Reshaping a nanobody against a histidine triad protein

The surface this nanobody covers, on a histidine triad (HIT) protein from the Microgenomates group, runs from a short helix across neighbouring loops. Isoleucines and a proline give it an oily character, with charged side chains scattered around them.

Target sequence: MNDCIFCKIVRREIPSDIKKETHNFIVIADIKPSAKTHFLIVSKNHIADITSSTDNLLIEAKNIALKLQKELKLDEFQFRVNWGKLLEVNHLHFHFMANFN

Starting nanobody: QLQLQESGPGLVKPSETLSLTCTVSGGSVNAENSINGWIRQPPGKGLEWIGHINSSGITKYNPSLENRVTISVDTSKNQFSLKLSSVTAADTAVYYCARVHYDEYVRQYSHVRGQGTLVTVSS

In silico complex, binder last:
């Protein structure tokens, strides 16, 4: 979608701190972090939300979270998806959060 | 309404430093939860991220350019800038400044990109 902020980030039309890229996702730092470590795992394709996703996308997103835990040597994390009124951007993304202080 | 405008020379000689400024109007250059950055498009190619600076002054640069790039902020002029040293013909591109901001009060993202400015590296 032409006005979607995550689509523009995927296309590199606007700045974002991109940490990692996989087949179907990019991983970016959240601009307004809720924890010391707060990444968004954002689908490359414009998919509105979790109800429109496929099982393979969820598996890939989960594997990204597990790889992030291992690479950062974390002893805790949250892996979260918002839906409905909690969803601020209508483009499939997961939150990866750790180090809550 | 927030707007961005690039300014700077359109022609730069090889080995010299490309210097561009982006003027922010309708908002603060260093607003909390904002990222300001530079992107370029060489002729016939896709967009290439150059780097960005966040509201705390932390910079991140494209690894292929990082030895040559500096991004900085001048809050007194409400501007941010790009310096790219030791340019060659490969640095010829349309250069864009861009910004992403999250406003906590209205819980909304905003994003804007300038119109772009062509910089040609030529003798």
């Amino acid at each position: 979608m032409n006005d979607c902020i995550f689509c523009k980030i995927v296309r590199r039309e606007i700045p974002s701190d991109i940490k990692k890229e996989t087949h179907n996702f990019i991983v970016i730092a959240d601009i307004k972090p809720s924890a010391k470590t707060h990444f968004l795992i954002v689908s490359k394709n414009h998919i509105a939300d979790i109800t429109s996703s496929t099982d393979n996308l969820l598996i890939e997103a989960k594997n990204i979270a597990l790889k992030l835990q291992k690479e950062l040597k974390l002893d805790e994390f949250q892996f979260r998806v918002n839906w409905g009124k909690l969803l601020e951007v209508n483009h499939l993304h997961f939150h990866f959060m750790a180090n809550f202080n | 309404q927030l707007q961005l405008q690039e300014s700077g020379p359109g022609l730069v000689k090889p080995s010299e430093t490309l210097s561009l400024t982006c003027t922010v109007s309708g908002g603060s250059v260093n607003a909390e939860n904002s990222i300001n950055g530079w992107i370029r498009q060489p002729p016939g190619k896709g967009l290439e991220w150059i780097g960005h600076i966040n509201s705390s002054g932390i910079t991140k640069y494209n690894p292929s350019l990082e030895n040559r790039v500096t991004i900085s902020v001048d809050t007194s002029k409400n501007q941010f800038s790009l310096k790219l040293s030791s340019v060659t013909a490969a640095d010829t591109a349309v250069y864009y400044c861009a910004r992403v901001h999250y406003d906590e009060y209205v819980r909304q993202y905003s994003h804007v990109r300038g119109q772009g400015t062509l910089v040609t590296v030529s003798s």

Nothing here is measured in a lab: all structures and binding effects are computed predictions. Numbering is sequential along each chain. Each trial makes substitutions in the template, the best binder so far.

Problem: Binder Asn33, in the CDR1 loop, rests against target Lys32. What does N33Y do?

Solution: The variant scores above the starting design and becomes the template. Tyr33 keeps target Lys32 and adds Ile31, while binder His111 gains a hydrogen bond to the backbone of target Asp3. The ring probably helps by covering more nonpolar surface.

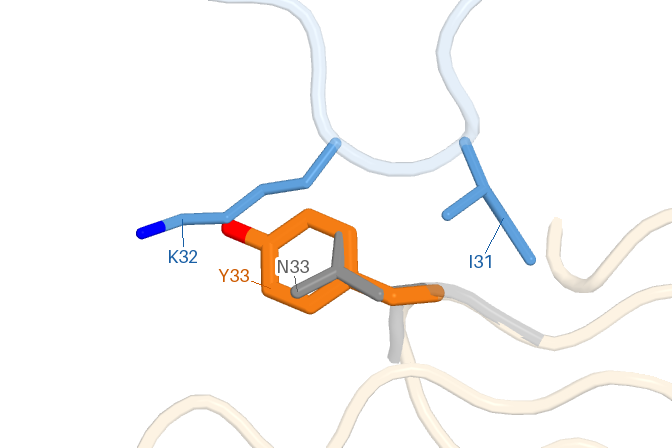
N33Y, with the old side chain gray, the new one orange, and target Ile31 and Lys32 blue. These views use one predicted model apiece and draw its polar contacts as dashes; the text follows the consensus of the predictions, so the two can differ.

Problem: Binder His101, in CDR3, only grazes target Ile31. How does H101Y fare?

Solution: It scores below the template. Tyr101 adds no real contact, and although binder Tyr109 gains a hydrogen bond to target Asp30, binder Tyr102 and Ile39 lose target Glu88 and Ile14, respectively. Those indirect losses may explain the drop.

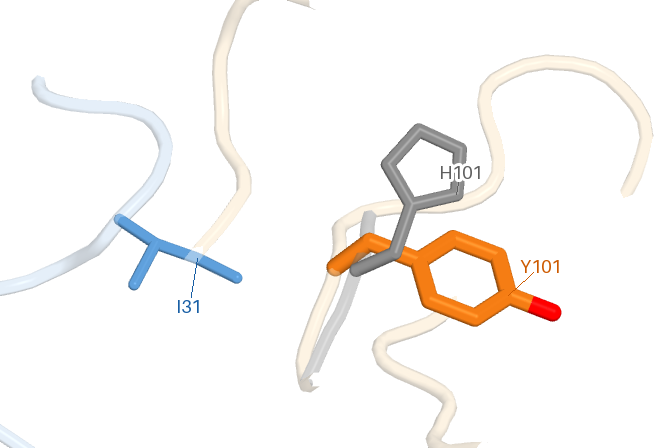
H101Y beside target Ile31.

Problem: Binder His111, in CDR3, lies against target Ile5, Lys8 and Ile14, hydrogen bonding to Lys8 and the Asp3 backbone. What follows from H111G?

Solution: Glycine scores above histidine and is carried forward. The side-chain contacts vanish, and the binder's backbone now bonds to target Lys8. Less bulk, or more flexibility, may let the loop settle more comfortably.

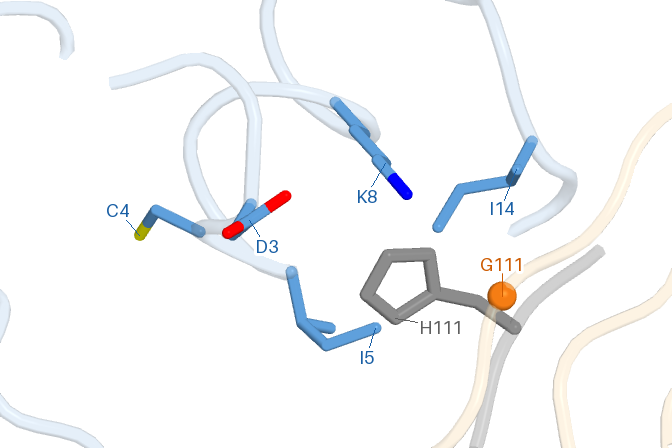
H111G among target Asp3, Ile5, Lys8 and Ile14.

Problem: In CDR3, binder Val100 touches target Ile14 and Pro15, while binder His101 now has no steady partner. What happens with V100A and H101W together?

Solution: The pair scores above the template, and both are kept. Ala100 retains only target Pro15, Trp101 merely brushes target Ile31, and binder His52 leaves target Pro15 and Asp17. Binder Lys60 also loses its close approach to target Lys19, possibly easing repulsion. Neither substitution can be credited alone.

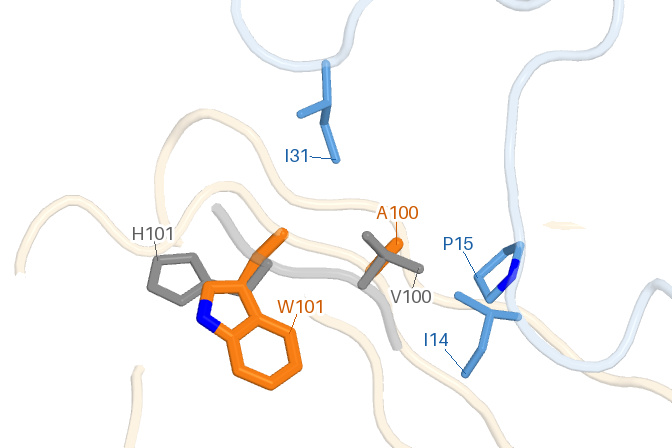
V100A and H101W with target Ile14, Pro15 and Ile31.

Problem: Binder Arg99, in CDR3, hardly reaches target Ile14 and Pro15. Does R99N matter?

Solution: The result falls below the template. Asn99 is just as peripheral, and other binder residues gain contacts, including a Tyr109 hydrogen bond to target Ser16. The contacts do not explain the decline.

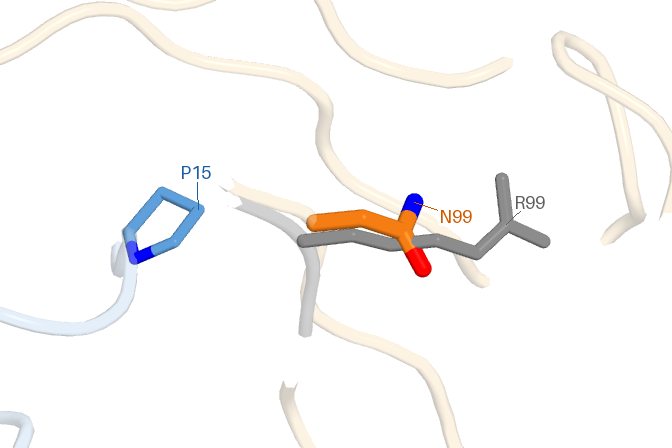
R99N near target Pro15.

Problem: Binder Ile35, in CDR1, sits against target Pro15, Ser16 and Ile31. What does I35F bring?

Solution: It scores far below the template. Phe35 keeps target Pro15 and Ile31 but trades Ser16 for Asp17. A broad ring may fit this spot less well than a compact, branched chain, and it puts a greasy surface beside a charge.

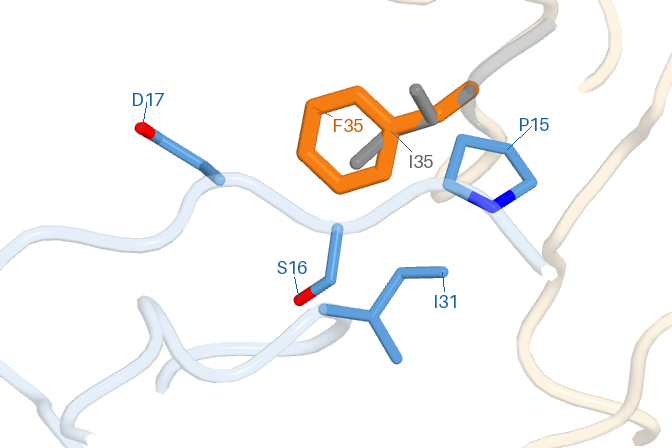
I35F with target Pro15, Ser16, Asp17 and Ile31.

Problem: With binder Ile35 still on target Pro15, Ser16 and Ile31, how does I35Y compare?

Solution: Tyrosine also scores below the template, though less severely. It makes the same shift from target Ser16 to Asp17. Its hydroxyl may suit that acidic neighbour better, without curing the ring's awkward shape.

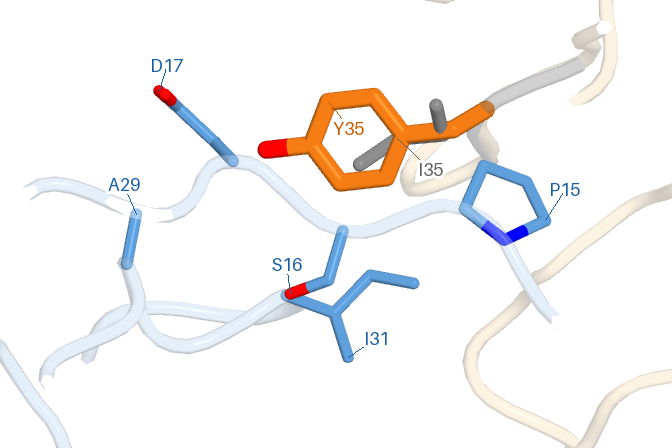
I35Y with target Pro15, Ser16, Asp17 and Ile31.

Problem: In CDR1, binder Tyr33 covers target Ile31 and Lys32, and binder Ser34 skims that isoleucine. What about Y33L with S34I?

Solution: This combination lands far below the template. Leu33 reaches both of tyrosine's partners, and Ile34 stays marginal. The contacts offer no clear cause, and the two effects cannot be separated.

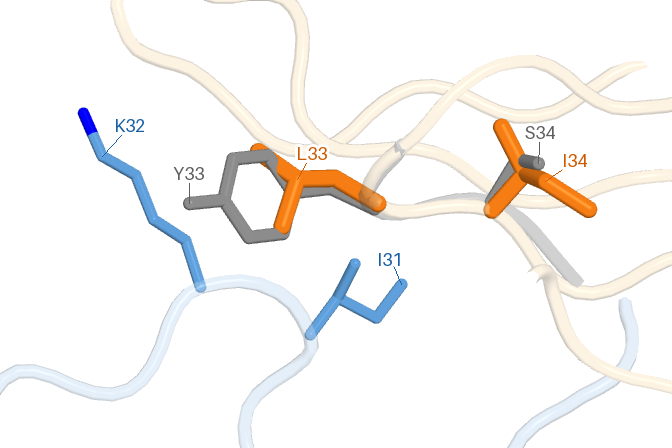
Y33L and S34I beside target Ile31 and Lys32.

Problem: Binder Val112, in CDR3, makes only glancing contact with target Ile14. What does V112L change?

Solution: It scores about level with the template, which keeps valine. Leu112 is equally detached, so the extra carbon probably has little to act on.

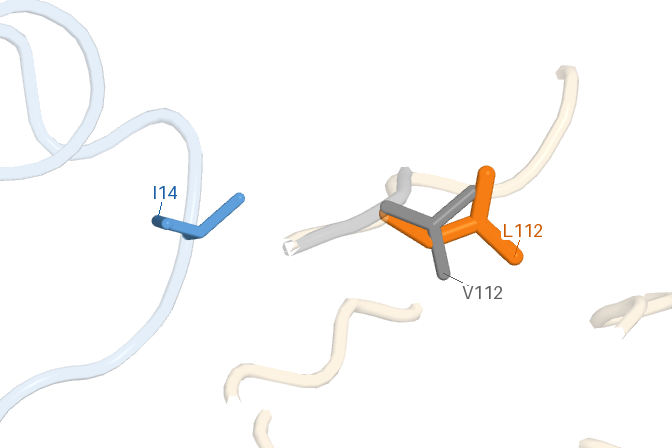
V112L near target Ile14.

Problem: Binder Tyr109, in CDR3, nestles against target Ile5, Phe6, Ile9 and Ile31. How does Y109N turn out?

Solution: The variant scores far below the template, and no reliable bound arrangement is predicted. A plausible reason is that asparagine's polar amide needs hydrogen bonds that these hydrophobic side chains cannot supply.

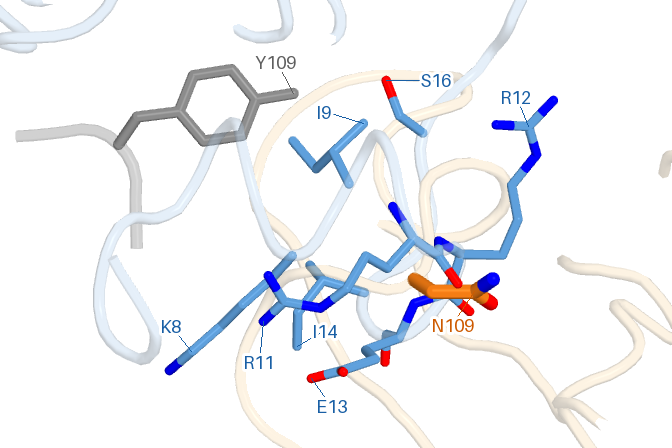
Y109N laid onto the template's pose, with target Lys8, Ile9, Ile14 and Ser16.

Problem: Binder Tyr109 again starts against target Ile5, Phe6, Ile9 and Ile31. What does Y109A do?

Solution: Alanine scores roughly even with the template, and tyrosine stays. Ala109 only grazes target Ile5 and Ile31, while binder Tyr102 picks up the latter, perhaps compensating. This suggests that asparagine's trouble lies in its polarity more than in the missing ring.

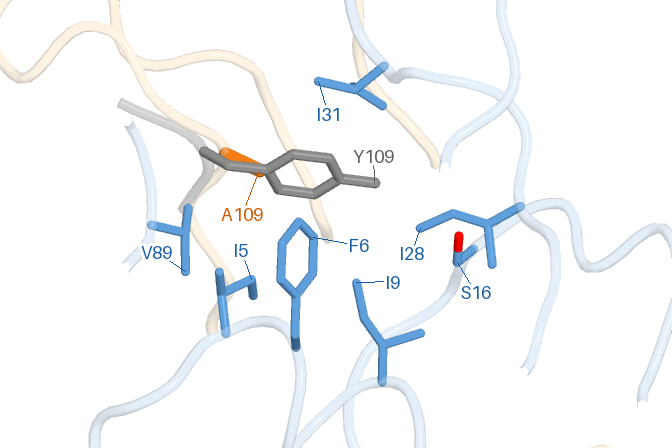
Y109A among target Ile5, Phe6, Ile9 and Ile31.

Problem: Binder Tyr33 leans on target Ile31 and Lys32, while binder Arg99 skirts target Ile14 and Pro15. What comes of Y33L plus R99V?

Solution: Together they score below the template. Leu33 loses target Ile31, Val99 remains peripheral, and binder Lys60 approaches the like-charged target Lys19. Lost packing and repulsion could both contribute, though neither substitution is isolated.

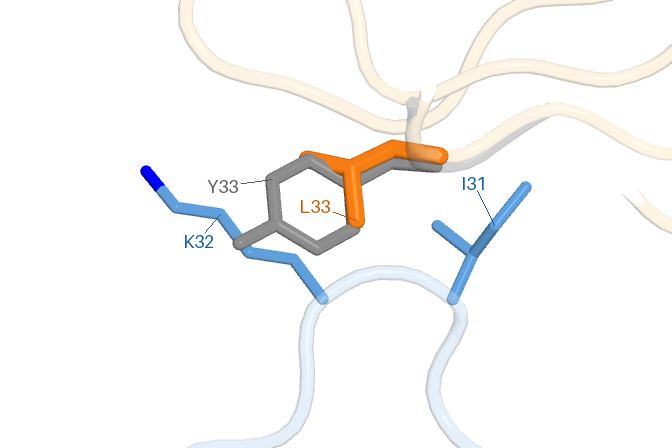
Y33L beside target Ile31 and Lys32.

Problem: Binder Ser34 and Trp101 each lightly touch target Ile31. How do S34W and W101Q fare together?

Solution: The design comes in below the template. Both new side chains stay at the fringe. Despite gains elsewhere, binder Leu47 loses target Glu13 and binder Ala100 loses target Pro15, hinting at a less favorable seating.

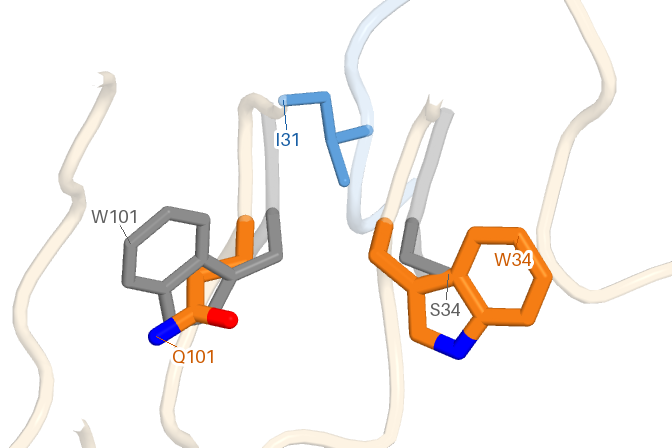
S34W and W101Q around target Ile31.

Problem: Binder Ala100 rests on target Pro15. What is the effect of A100D?

Solution: Aspartate scores far below the template, leaving the binder without a dependable predicted placement. Pressing a charge against proline's nonpolar ring would likely strip away its water and offer nothing in return.

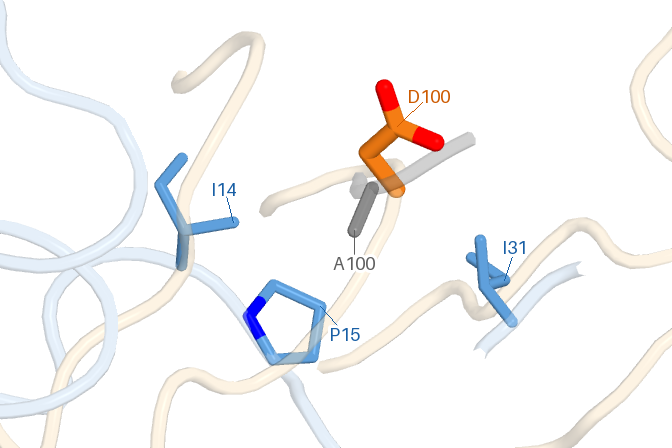
A100D laid onto the template's pose, with target Ile14, Pro15 and Ile31.

Problem: Binder Ala100 meets target Pro15, and binder Gly111 scarcely reaches target Ile5 and Ile14. What happens with A100V and G111Y?

Solution: They score far below the template. Val100 regains target Ile14, and Tyr111 spreads over target Ile5, Lys8 and Ile14, but binder Lys60 again nears target Lys19. Added bulk at either position may prop the binder in a poorer orientation, even as contacts grow.

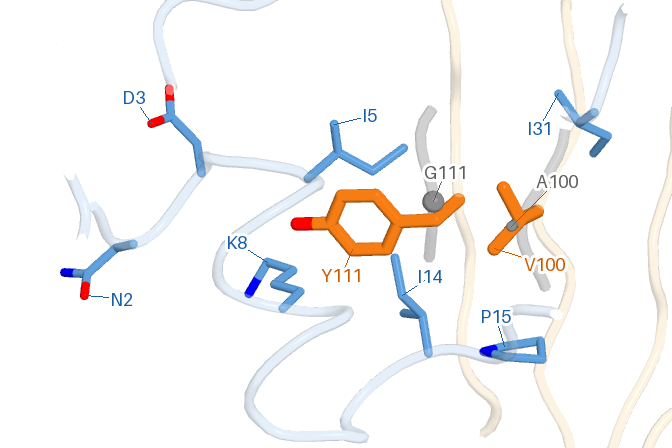
A100V and G111Y with target Ile5, Lys8, Ile14 and Pro15.

Problem: Binder Trp101 brushes target Ile31, as binder Gly111 does target Ile5 and Ile14. Where do W101H and G111D lead?

Solution: The pair ends up far below the template. Asp111 forms a salt bridge with target Lys8 and touches Ile14, but binder Ala100 loses target Pro15. That fits a preference for glycine at 111, although removing the tryptophan may also matter.

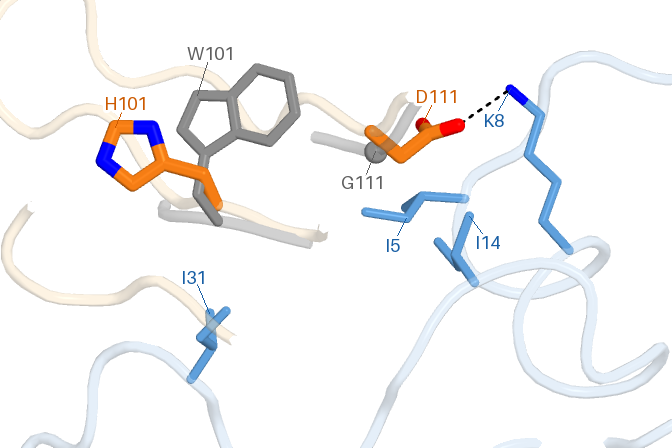
W101H and G111D with target Ile5, Lys8, Ile14 and Ile31.

Problem: Binder Ile35 contacts target Pro15, Ser16 and Ile31. Binder Lys60, in CDR2, makes a salt bridge with target Asp17 and a hydrogen bond to the Ile18 backbone. What do I35R and K60R yield?

Solution: The variant scores far below the template, with no trustworthy predicted complex. K60R preserves charge, so the long, charged Arg35 in a largely nonpolar spot is the likelier culprit, but neither is tested alone.

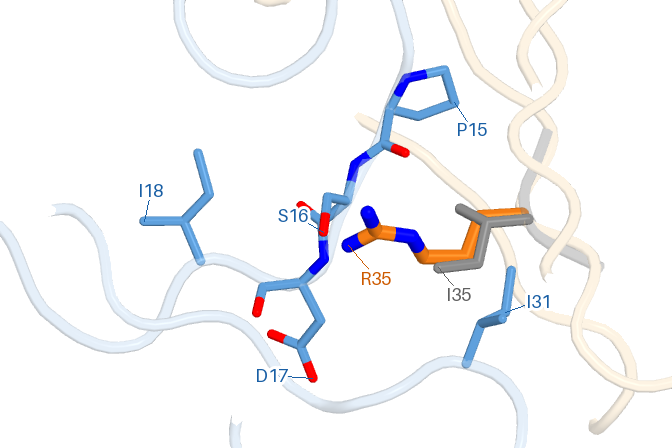
I35R laid onto the template's pose, with target Pro15, Ser16, Asp17 and Ile31.

The best design carries N33Y, V100A, H101W and H111G. It scores far above the start, and its interface is predicted with confidence.

Final nanobody: QLQLQESGPGLVKPSETLSLTCTVSGGSVNAEYSINGWIRQPPGKGLEWIGHINSSGITKYNPSLENRVTISVDTSKNQFSLKLSSVTAADTAVYYCARAWYDEYVRQYSGVRGQGTLVTVSS

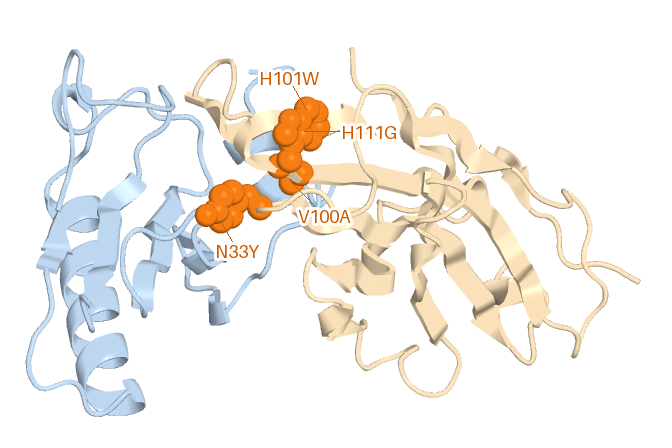
The final complex, with the target pale blue, the binder pale orange and side chains that differ from the start as orange spheres.

The predictions favor well-fitted nonpolar cover around target Pro15 and Ile31. On the binder, that means tyrosine at 33, branched isoleucine at 35 and small alanine at 100, the last favored together with Trp101. Binder Tyr109 covers the target's hydrophobic helix face, though alanine does about as well. Binder Lys60 offers a positive charge to target Asp17, binder Tyr102 meets target Lys32, and the binder's framework Ile39 and Leu47 rest on target Glu13, though no trial isolates these roles.

For predicted binding, the binder does best to avoid aromatic rings at 35, asparagine at 109, and charge at 100 or probably 35. At 111 the predictions favor glycine, even though larger residues touch more of the target.